# Reading a minibinder's interface with fatty acid oxidation complex subunit alpha

The starting design is a 70-residue helical minibinder that rests mainly on its third helix, helped by its second helix and the loop between them. Its target is fatty acid oxidation complex subunit alpha, possibly just one domain of it.

Target: MKIFILRHGEAENFANTDAERQLTPRGRTESEAVAQACKARGFAHFDKVLVSPYIRAQQTWQETSAHFSAKSIQTCEDITPYGQSDQVFDFANAMIDVEKIETLLFVSHLPLVGYLTSEFVKDMTPPMFPTSGLVCIEFDPQTQRGEVLWHSKP

Starting design: QRPLTEEEKDKLIKEAIDNLDPNMEPKLREKLREFMNGVIAEIEKRAGDMDAGQVADALLDFGAYFLKRQ

In silico complex, binder last:
């Protein structure tokens, strides 16, 4: 099965709180472009999408909607910037098994996107994601082995 | 992409800290500055093609992570 990990697009440096920082025009454009490139690779429909509650992650998912669709979309409180990758990995594995997920997309933040990549690919040091960076992983839930297929940048 | 100068790094860190909390307690500000220098070092080592805007956004994400754990 395929795991996709997307960091939110570029966001404004200012807001009343960090959780309220919104995408810049560049962040919107780059998020759409990364989604278009992913579609061109043959992936545009996801069985499940997990999106951080933070506005910039929600907006990133919205900008992908010209290219992406999903069977199920869920706001996930555990994938905020301070989410714990081992807990996220464990519940993702349970969800994959119960719901028979073939394609799972996360829309999240640093540092979690890096740590979560290393949960799926155990021998890999956590990669650094640019904004709108997208990683595709081939993951076998039975063997618990994963391999990064590609890392797309805007 | 050319490497960031020490002056450019100091400016990015100062701006990121001020955006997170312009009235931050001095001891906490110094801890966060040290942490952010470590983040830039990791970016340069592992993602040297990130531009200054992407570094600034990474500092804000990592900074939010750091502050939530205080």
């Amino acid at each position: 099965m395929k795991i996709f990990i997307l960091r939110h697009g570029e966001a404004e440096n200012f807001a009343n709180t960090d959780a309220e920082r919104q995408l810049t025009p560049r962040g919107r454009t780059e998020s759409e472009a990364v989604a278009q490139a992913c579609k061109a690779r043959g992936f545009a429909h996801f069985d499940k999408v997990l999106v951080s509650p933070y506005i910039r992650a929600q907006q990133t998912w919205q900008e992908t909607s010209a290219h992406f669709s999903a069977k199920s979309i869920q706001t996930c409180e555990d994938i905020t910037p301070y989410g714990q990758s081992d807990q996220v990995f464990d519940f993702a594995n349970a969800m994959i098994d119960v719901e028979k997920i073939e394609t799972l997309l996360f829309v999240s933040h640093l540092p979690l996107v890096g740590y979560l990549t290393s949960e799926f690919v155990k021998d890999m040091t956590p990669p650094m994601f640019p904004t709108s960076g997208l990683v595709c992983i081939e993951f076998d839930p039975q063997t618990q082995r994963g391999e990064v297929l590609w890392h797309s940048k805007p | 992409q050319r490497p960031l100068t020490e002056e450019e790094k100091d400016k990015l860190i100062k701006e990121a800290i001020d955006n997170l909390d312009p009235n931050m307690e001095p001891k906490l500000r110094e801890k966060l500055r040290e942490f952010m220098n470590g983040v830039i070092a990791e970016i340069e080592k592992r993602a040297g093609d990130m531009d200054a805007g992407q570094v600034a956004d990474a500092l804000l994400d990592f900074g939010a992570y750091f502050l939530k754990r205080q």

The binder's Asp57 and Asp61 face a basic cluster formed by the target's Arg7, Arg21 and Arg56. Its Phe62 and Tyr65 lie against the target's Pro111, while helix 2 and the loop meet the target stretch from Thr125 to Pro130.

All structures here, and all verdicts on binding, come from computation rather than measurement. Each variant is built on the running best and compared with it.

## Helix 3 and the neighbouring loop

What follows from F62Y and K68L, both in helix 3?

Prediction: The variant is predicted to bind worse. Binder Tyr62 keeps phenylalanine's contacts with target Leu110, Pro111 and Met128, and Leu68 still meets target Tyr82. The added hydroxyl may suit those nonpolar surroundings poorly. Binder Arg46 also loses its hydrogen bond to the target's Thr125 backbone.

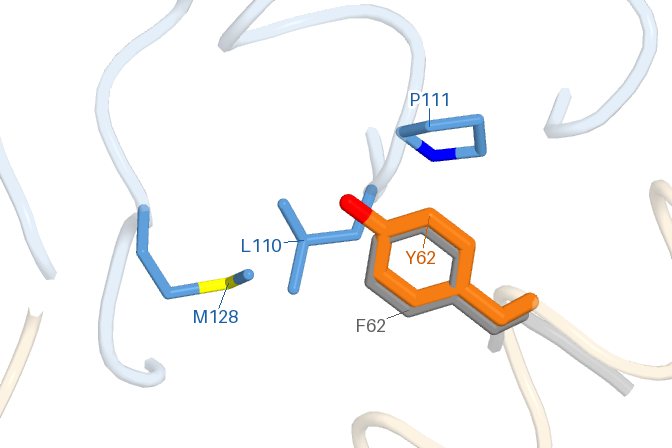
F62Y beside target Leu110, Pro111 and Met128, with the old side chain gray, the new one orange and target residues blue. Here and below, any dashes link polar atoms that lie close in one sampled model; the text goes by what most predictions agree on, which may be fewer bonds.

How does helix 3 respond to Q54W and A58Q?

Prediction: Binding is predicted to weaken sharply, and no reliable pose emerges. Originally, binder Gln54 only grazes target Arg26, Pro130 and Thr131, and Ala58 grazes target Arg7 and Leu110. Both replacements add bulk, so crowding is a plausible cause.

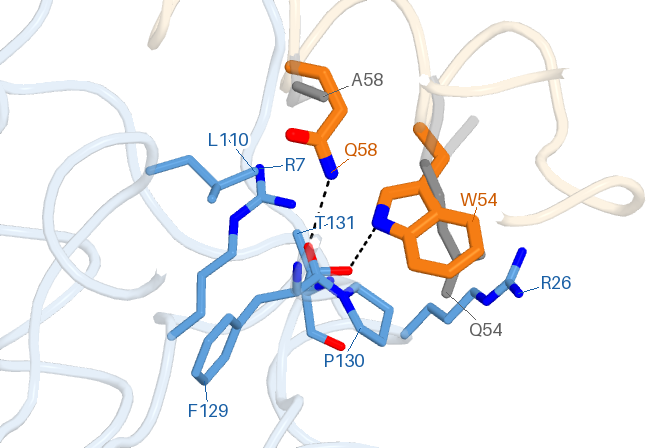
Q54W and A58Q near target Arg7, Arg26, Leu110, Pro130 and Thr131.

What about R46Q in helix 2 with M50W in the loop?

Prediction: The pair is predicted to stabilize the complex and becomes the running best. Binder Gln46 hydrogen-bonds to the target backbone at Pro126 and Met128, where arginine bonded at Thr125 and Pro126. Binder Trp50 extends methionine's contact with target Pro130 to Met128 and Phe129. A broad ring plausibly suits this nonpolar stretch, though either replacement could supply the gain.

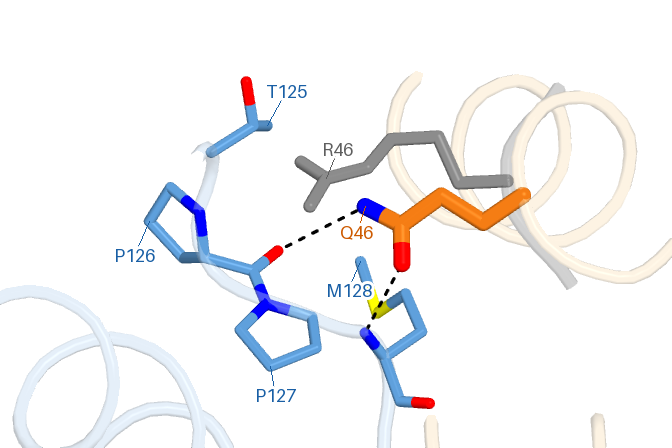
R46Q beside target Thr125, Pro126, Pro127 and Met128.

## The flank by the target's Asn13

What happens with V39A in helix 2 and L60V in helix 3?

Prediction: Weaker binding is predicted. Binder Leu60 rests on target Asn13 and Arg21, but the shorter valine merely brushes Asp18. Ala39 gives up valine's faint touch on target Met128, and binder Asp57 loses its bond to the target's Ala11 backbone. Lost reach is a likely contributor.

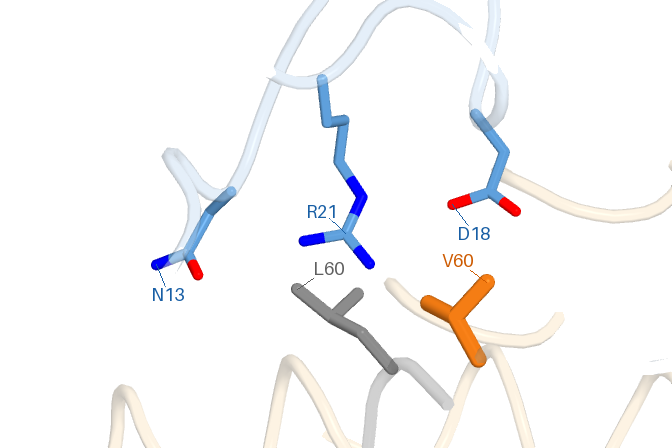
L60V near target Asn13, Asp18 and Arg21.

How do L60Y and R69A in helix 3 fare?

Prediction: They are predicted to destabilize the complex. Binder Tyr60 retains leucine's partners and adds a hydrogen bond to the target's Asn13 backbone, while Ala69 loses only arginine's glancing contact with target Gln84. These contacts do not explain the decline.

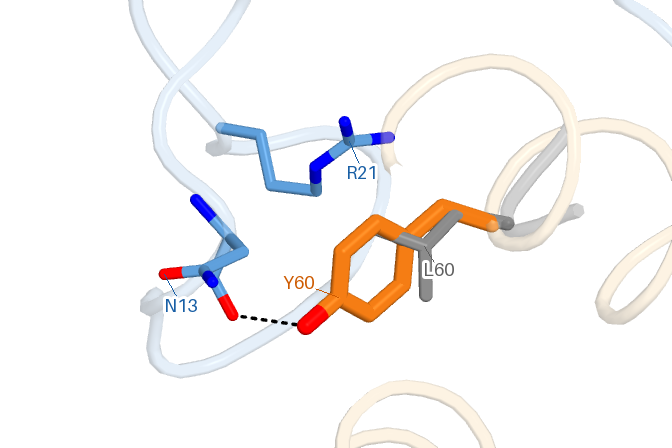
L60Y beside target Asn13 and Arg21.

What is the effect of A56T and D61I in helix 3?

Prediction: The variant is predicted to bind far worse and has no trustworthy pose. Binder Ala56 hardly meets target Asn13, but Asp61 forms salt bridges with target Arg7, Arg21 and Arg56 and hydrogen-bonds to His8. Isoleucine can do neither, making it the likelier cause.

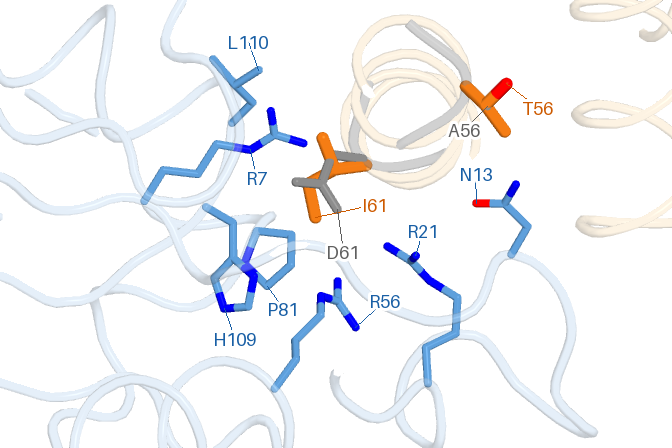
D61I and A56T, laid onto the earlier pose, near target Arg7, Asn13, Arg21 and Arg56.

What comes of A52N and G53H at the start of helix 3?

Prediction: These replacements are predicted to strengthen binding, and both are carried forward. Neither original residue has a steady target contact, nor does Asn52. Binder His53, however, hydrogen-bonds to target Glu10, Asn13 and the Ala11 backbone. Reaching this polar loop probably outweighs the loss of binder Gln54's bonds to target Thr131.

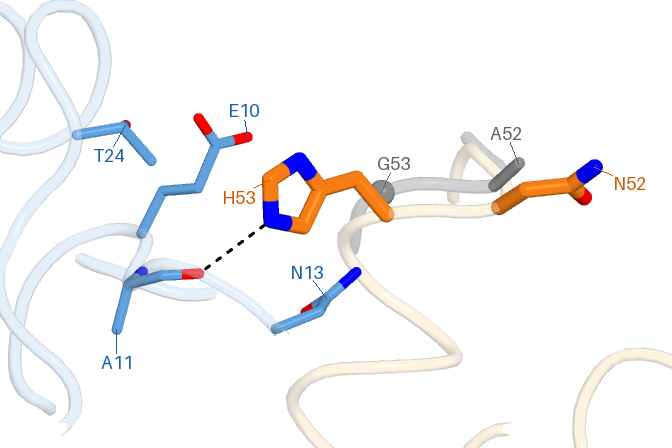
G53H and A52N near target Glu10, Ala11 and Asn13.

## Around the rim of the site

How does D51N in the loop combine with F62Y in helix 3?

Prediction: The combination is predicted to bind worse. Neutral Asn51 forfeits the binder's salt bridge to target Arg26, and binder His53 loses its bond to target Glu10. Tyr62 again keeps phenylalanine's partners. The lost charge may matter, but tyrosine, present in both weaker variants at position 62, is also suspect.

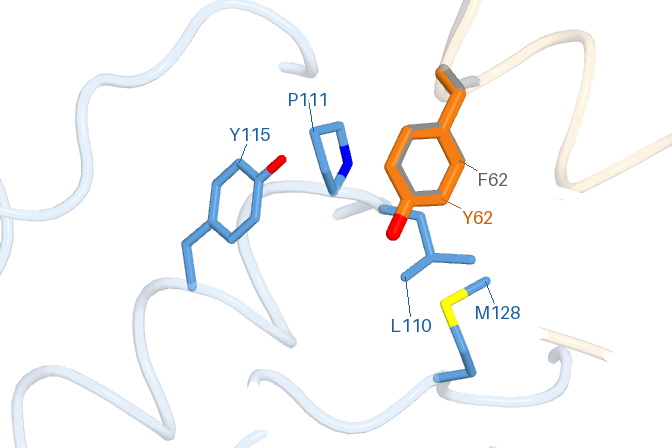
F62Y among target Leu110, Pro111, Tyr115 and Met128.

What do E42Y in helix 2 and W50V in the loop do?

Prediction: A large loss of binding is predicted. Binder Tyr42 keeps glutamate's contact with target Met128 and adds backbone hydrogen bonds from Pro126 to Met128, but binder Gln46 loses its own bonds there. Val50 makes none of tryptophan's contacts. The new bonds apparently cannot make up for uncovering this stretch.

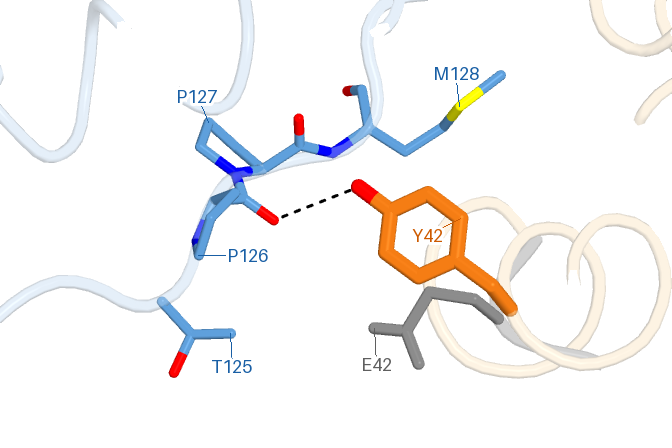
E42Y beside target Thr125, Pro126, Pro127 and Met128.

Where do N19Q in helix 1 and H53K in helix 3 lead?

Prediction: Binding is predicted to stay about the same, so the running best stands. Binder Gln19 remains on target Phe14, its backbone partner shifting from Asn13 to Ala15. Lys53 preserves most of histidine's contacts, though not the hydrogen bond to target Glu10. Binder Gln54 regains target Thr131 while Asp57 loses target Arg7, so gains and losses may cancel.

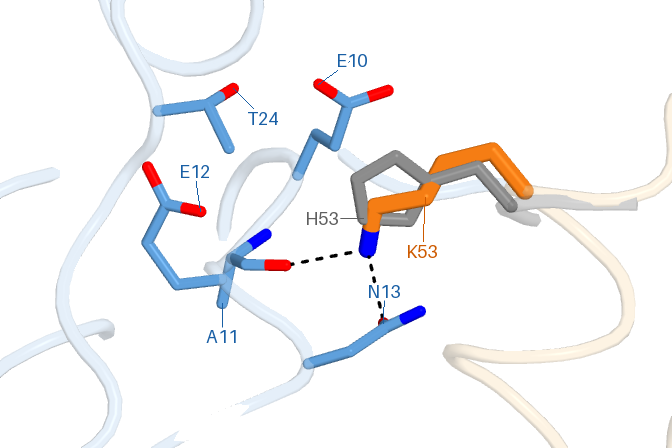
H53K beside target Glu10, Ala11 and Asn13.

## The basic pocket and its surroundings

What results from D61E and F62L in helix 3?

Prediction: The variant is predicted to bind better and takes over as the running best. Binder Glu61 gives up aspartate's bridge to target Arg21 but keeps Arg7, Arg56 and His8, adding hydrogen bonds to His109 and the Leu110 backbone. It also avoids aspartate's close approach to the like-charged target Asp18. Leu62 holds target Leu110 and Pro111 but releases Met128. The longer acid seems to fit the pocket better, although leucine may share the credit.

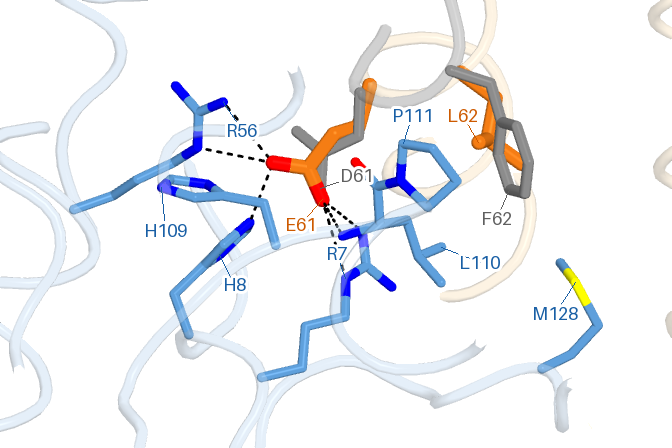
D61E and F62L among target Arg7, His8, Arg56, His109, Leu110 and Pro111.

How do Q46V in helix 2 and Y65L in helix 3 compare?

Prediction: They are predicted to weaken binding. Valine's side chain cannot form hydrogen bonds, and binder Val46 loses glutamine's hold on the target's Pro126 and Met128 backbone. Leu65 still meets target Tyr82 and Pro111, as tyrosine does, so position 46 offers the clearer explanation.

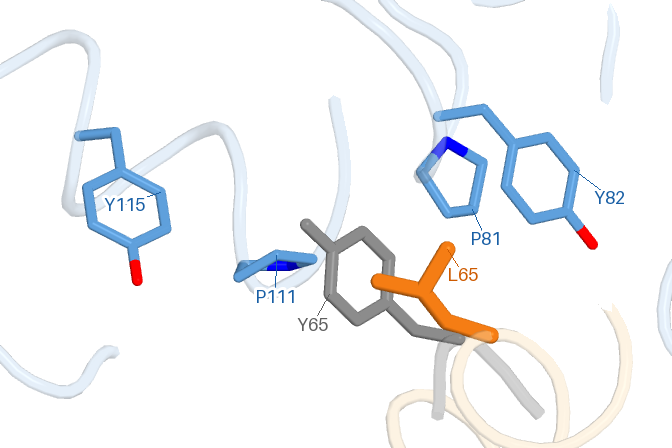
Y65L near target Pro81, Tyr82, Pro111 and Tyr115.

What follows from W50Q in the loop and E61M in helix 3?

Prediction: The complex is predicted to be greatly destabilized, with no dependable pose. The binder loses both its ring on target Met128 to Pro130 and its charge beside target Arg7 and Arg56. Methionine offers similar length to glutamate but cannot form salt bridges. Either loss might suffice.

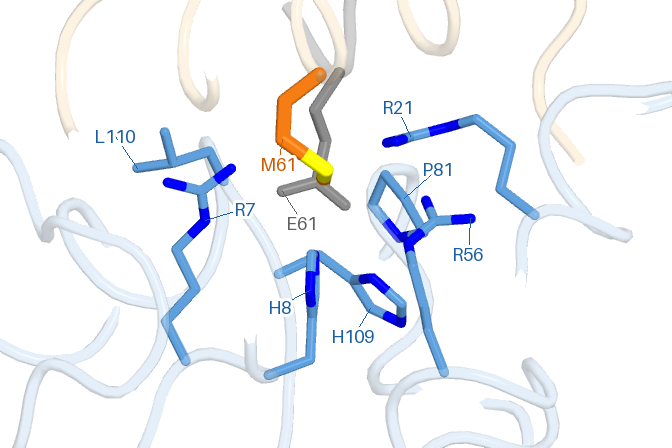
E61M, laid onto the earlier pose, near target Arg7, His8, Arg56 and His109.

What happens with D49G in the loop and E61G in helix 3?

Prediction: Much weaker binding is predicted. Binder Gly49 drops the salt bridge to target Lys153, and Gly61 abandons glutamate's whole network, only skimming target Asp18 and Arg21. Binder Gln46 loses its backbone bonds too. Glycine may also loosen the helix.

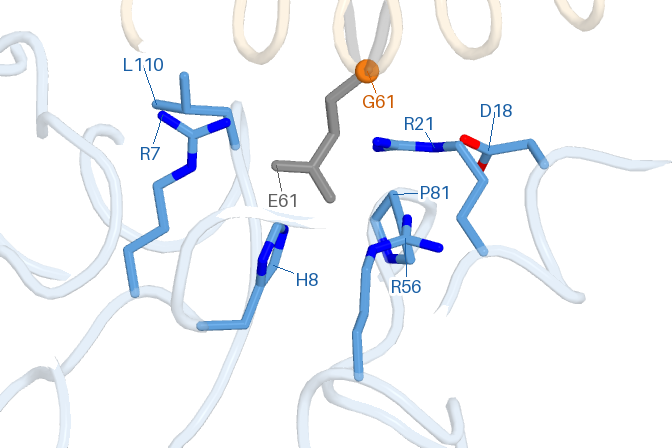
E61G near target Arg7, His8, Asp18, Arg21 and Arg56.

How does the binder take W50V in the loop with D57Y in helix 3?

Prediction: It is predicted to bind far worse, and its placement is uncertain. Binder Asp57 bridges target Arg7 and Arg21, which a bulky, neutral tyrosine cannot do. Valine again removes the ring at position 50, so the cost of Tyr57 alone is unknown.

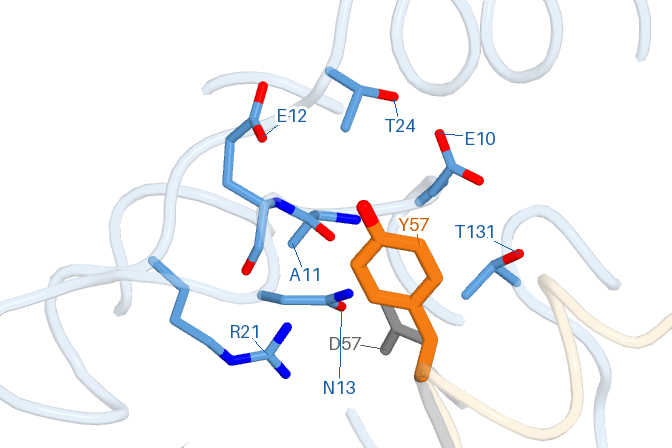
D57Y, laid onto the earlier pose, near target Ala11, Asn13, Arg21 and Thr131.

What is the effect of E61K and K68M in helix 3?

Prediction: The pair is predicted to destabilize the complex severely, and the binder adopts a different pose. Binder Lys61 leaves the pocket and Met68 leaves target Tyr82, neither finding a steady partner. Repulsion between the new lysine and the target's arginines is a reasonable inference.

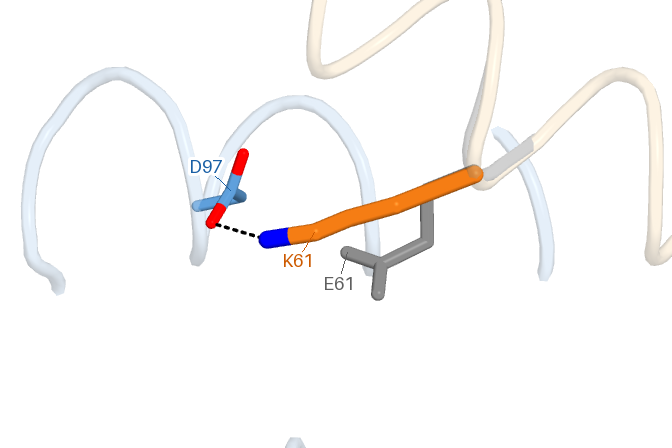
E61K near target Asp97, with the old binder laid onto the new pose.

## What the target asks of a binder

The overall best carries R46Q, M50W, A52N, G53H, D61E and F62L. It is predicted to bind far better than the start, with a confidently modelled interface.

Best design: QRPLTEEEKDKLIKEAIDNLDPNMEPKLREKLREFMNGVIAEIEKQAGDWDNHQVADALLELGAYFLKRQ

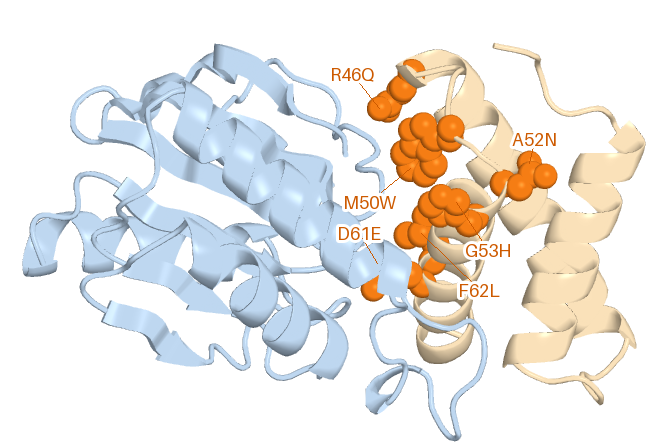
The final complex, with the target pale blue, the binder pale orange and side chains that differ from the start as orange spheres.

The predictions favor an acid at binder position 61, preferably glutamate, reaching the target's arginines and histidines, with Asp57 alongside. Every variant lacking an acid at 61 fares far worse, as does every variant replacing Trp50, although each includes a second replacement. Along the target stretch from Pro126 to Pro130, they favor that large aromatic at 50 and a hydrogen-bonding glutamine at 46.

Nearby, the preferred binder has leucine at 60, a nonpolar side chain at 62, and Tyr65 and Lys68 against target Tyr82. Histidine or lysine suits position 53, though in the final model His53 simply rests on target Glu10 and Arg26. Binder Asp49 and Asp51 pair with target Lys153 and Arg26.

The predictions discourage removing those acids, adding bulk at 54 and 58 together, and placing tyrosine at 62. Above all, they disfavor a neutral or positive residue in the basic pocket and loss of the ring at 50.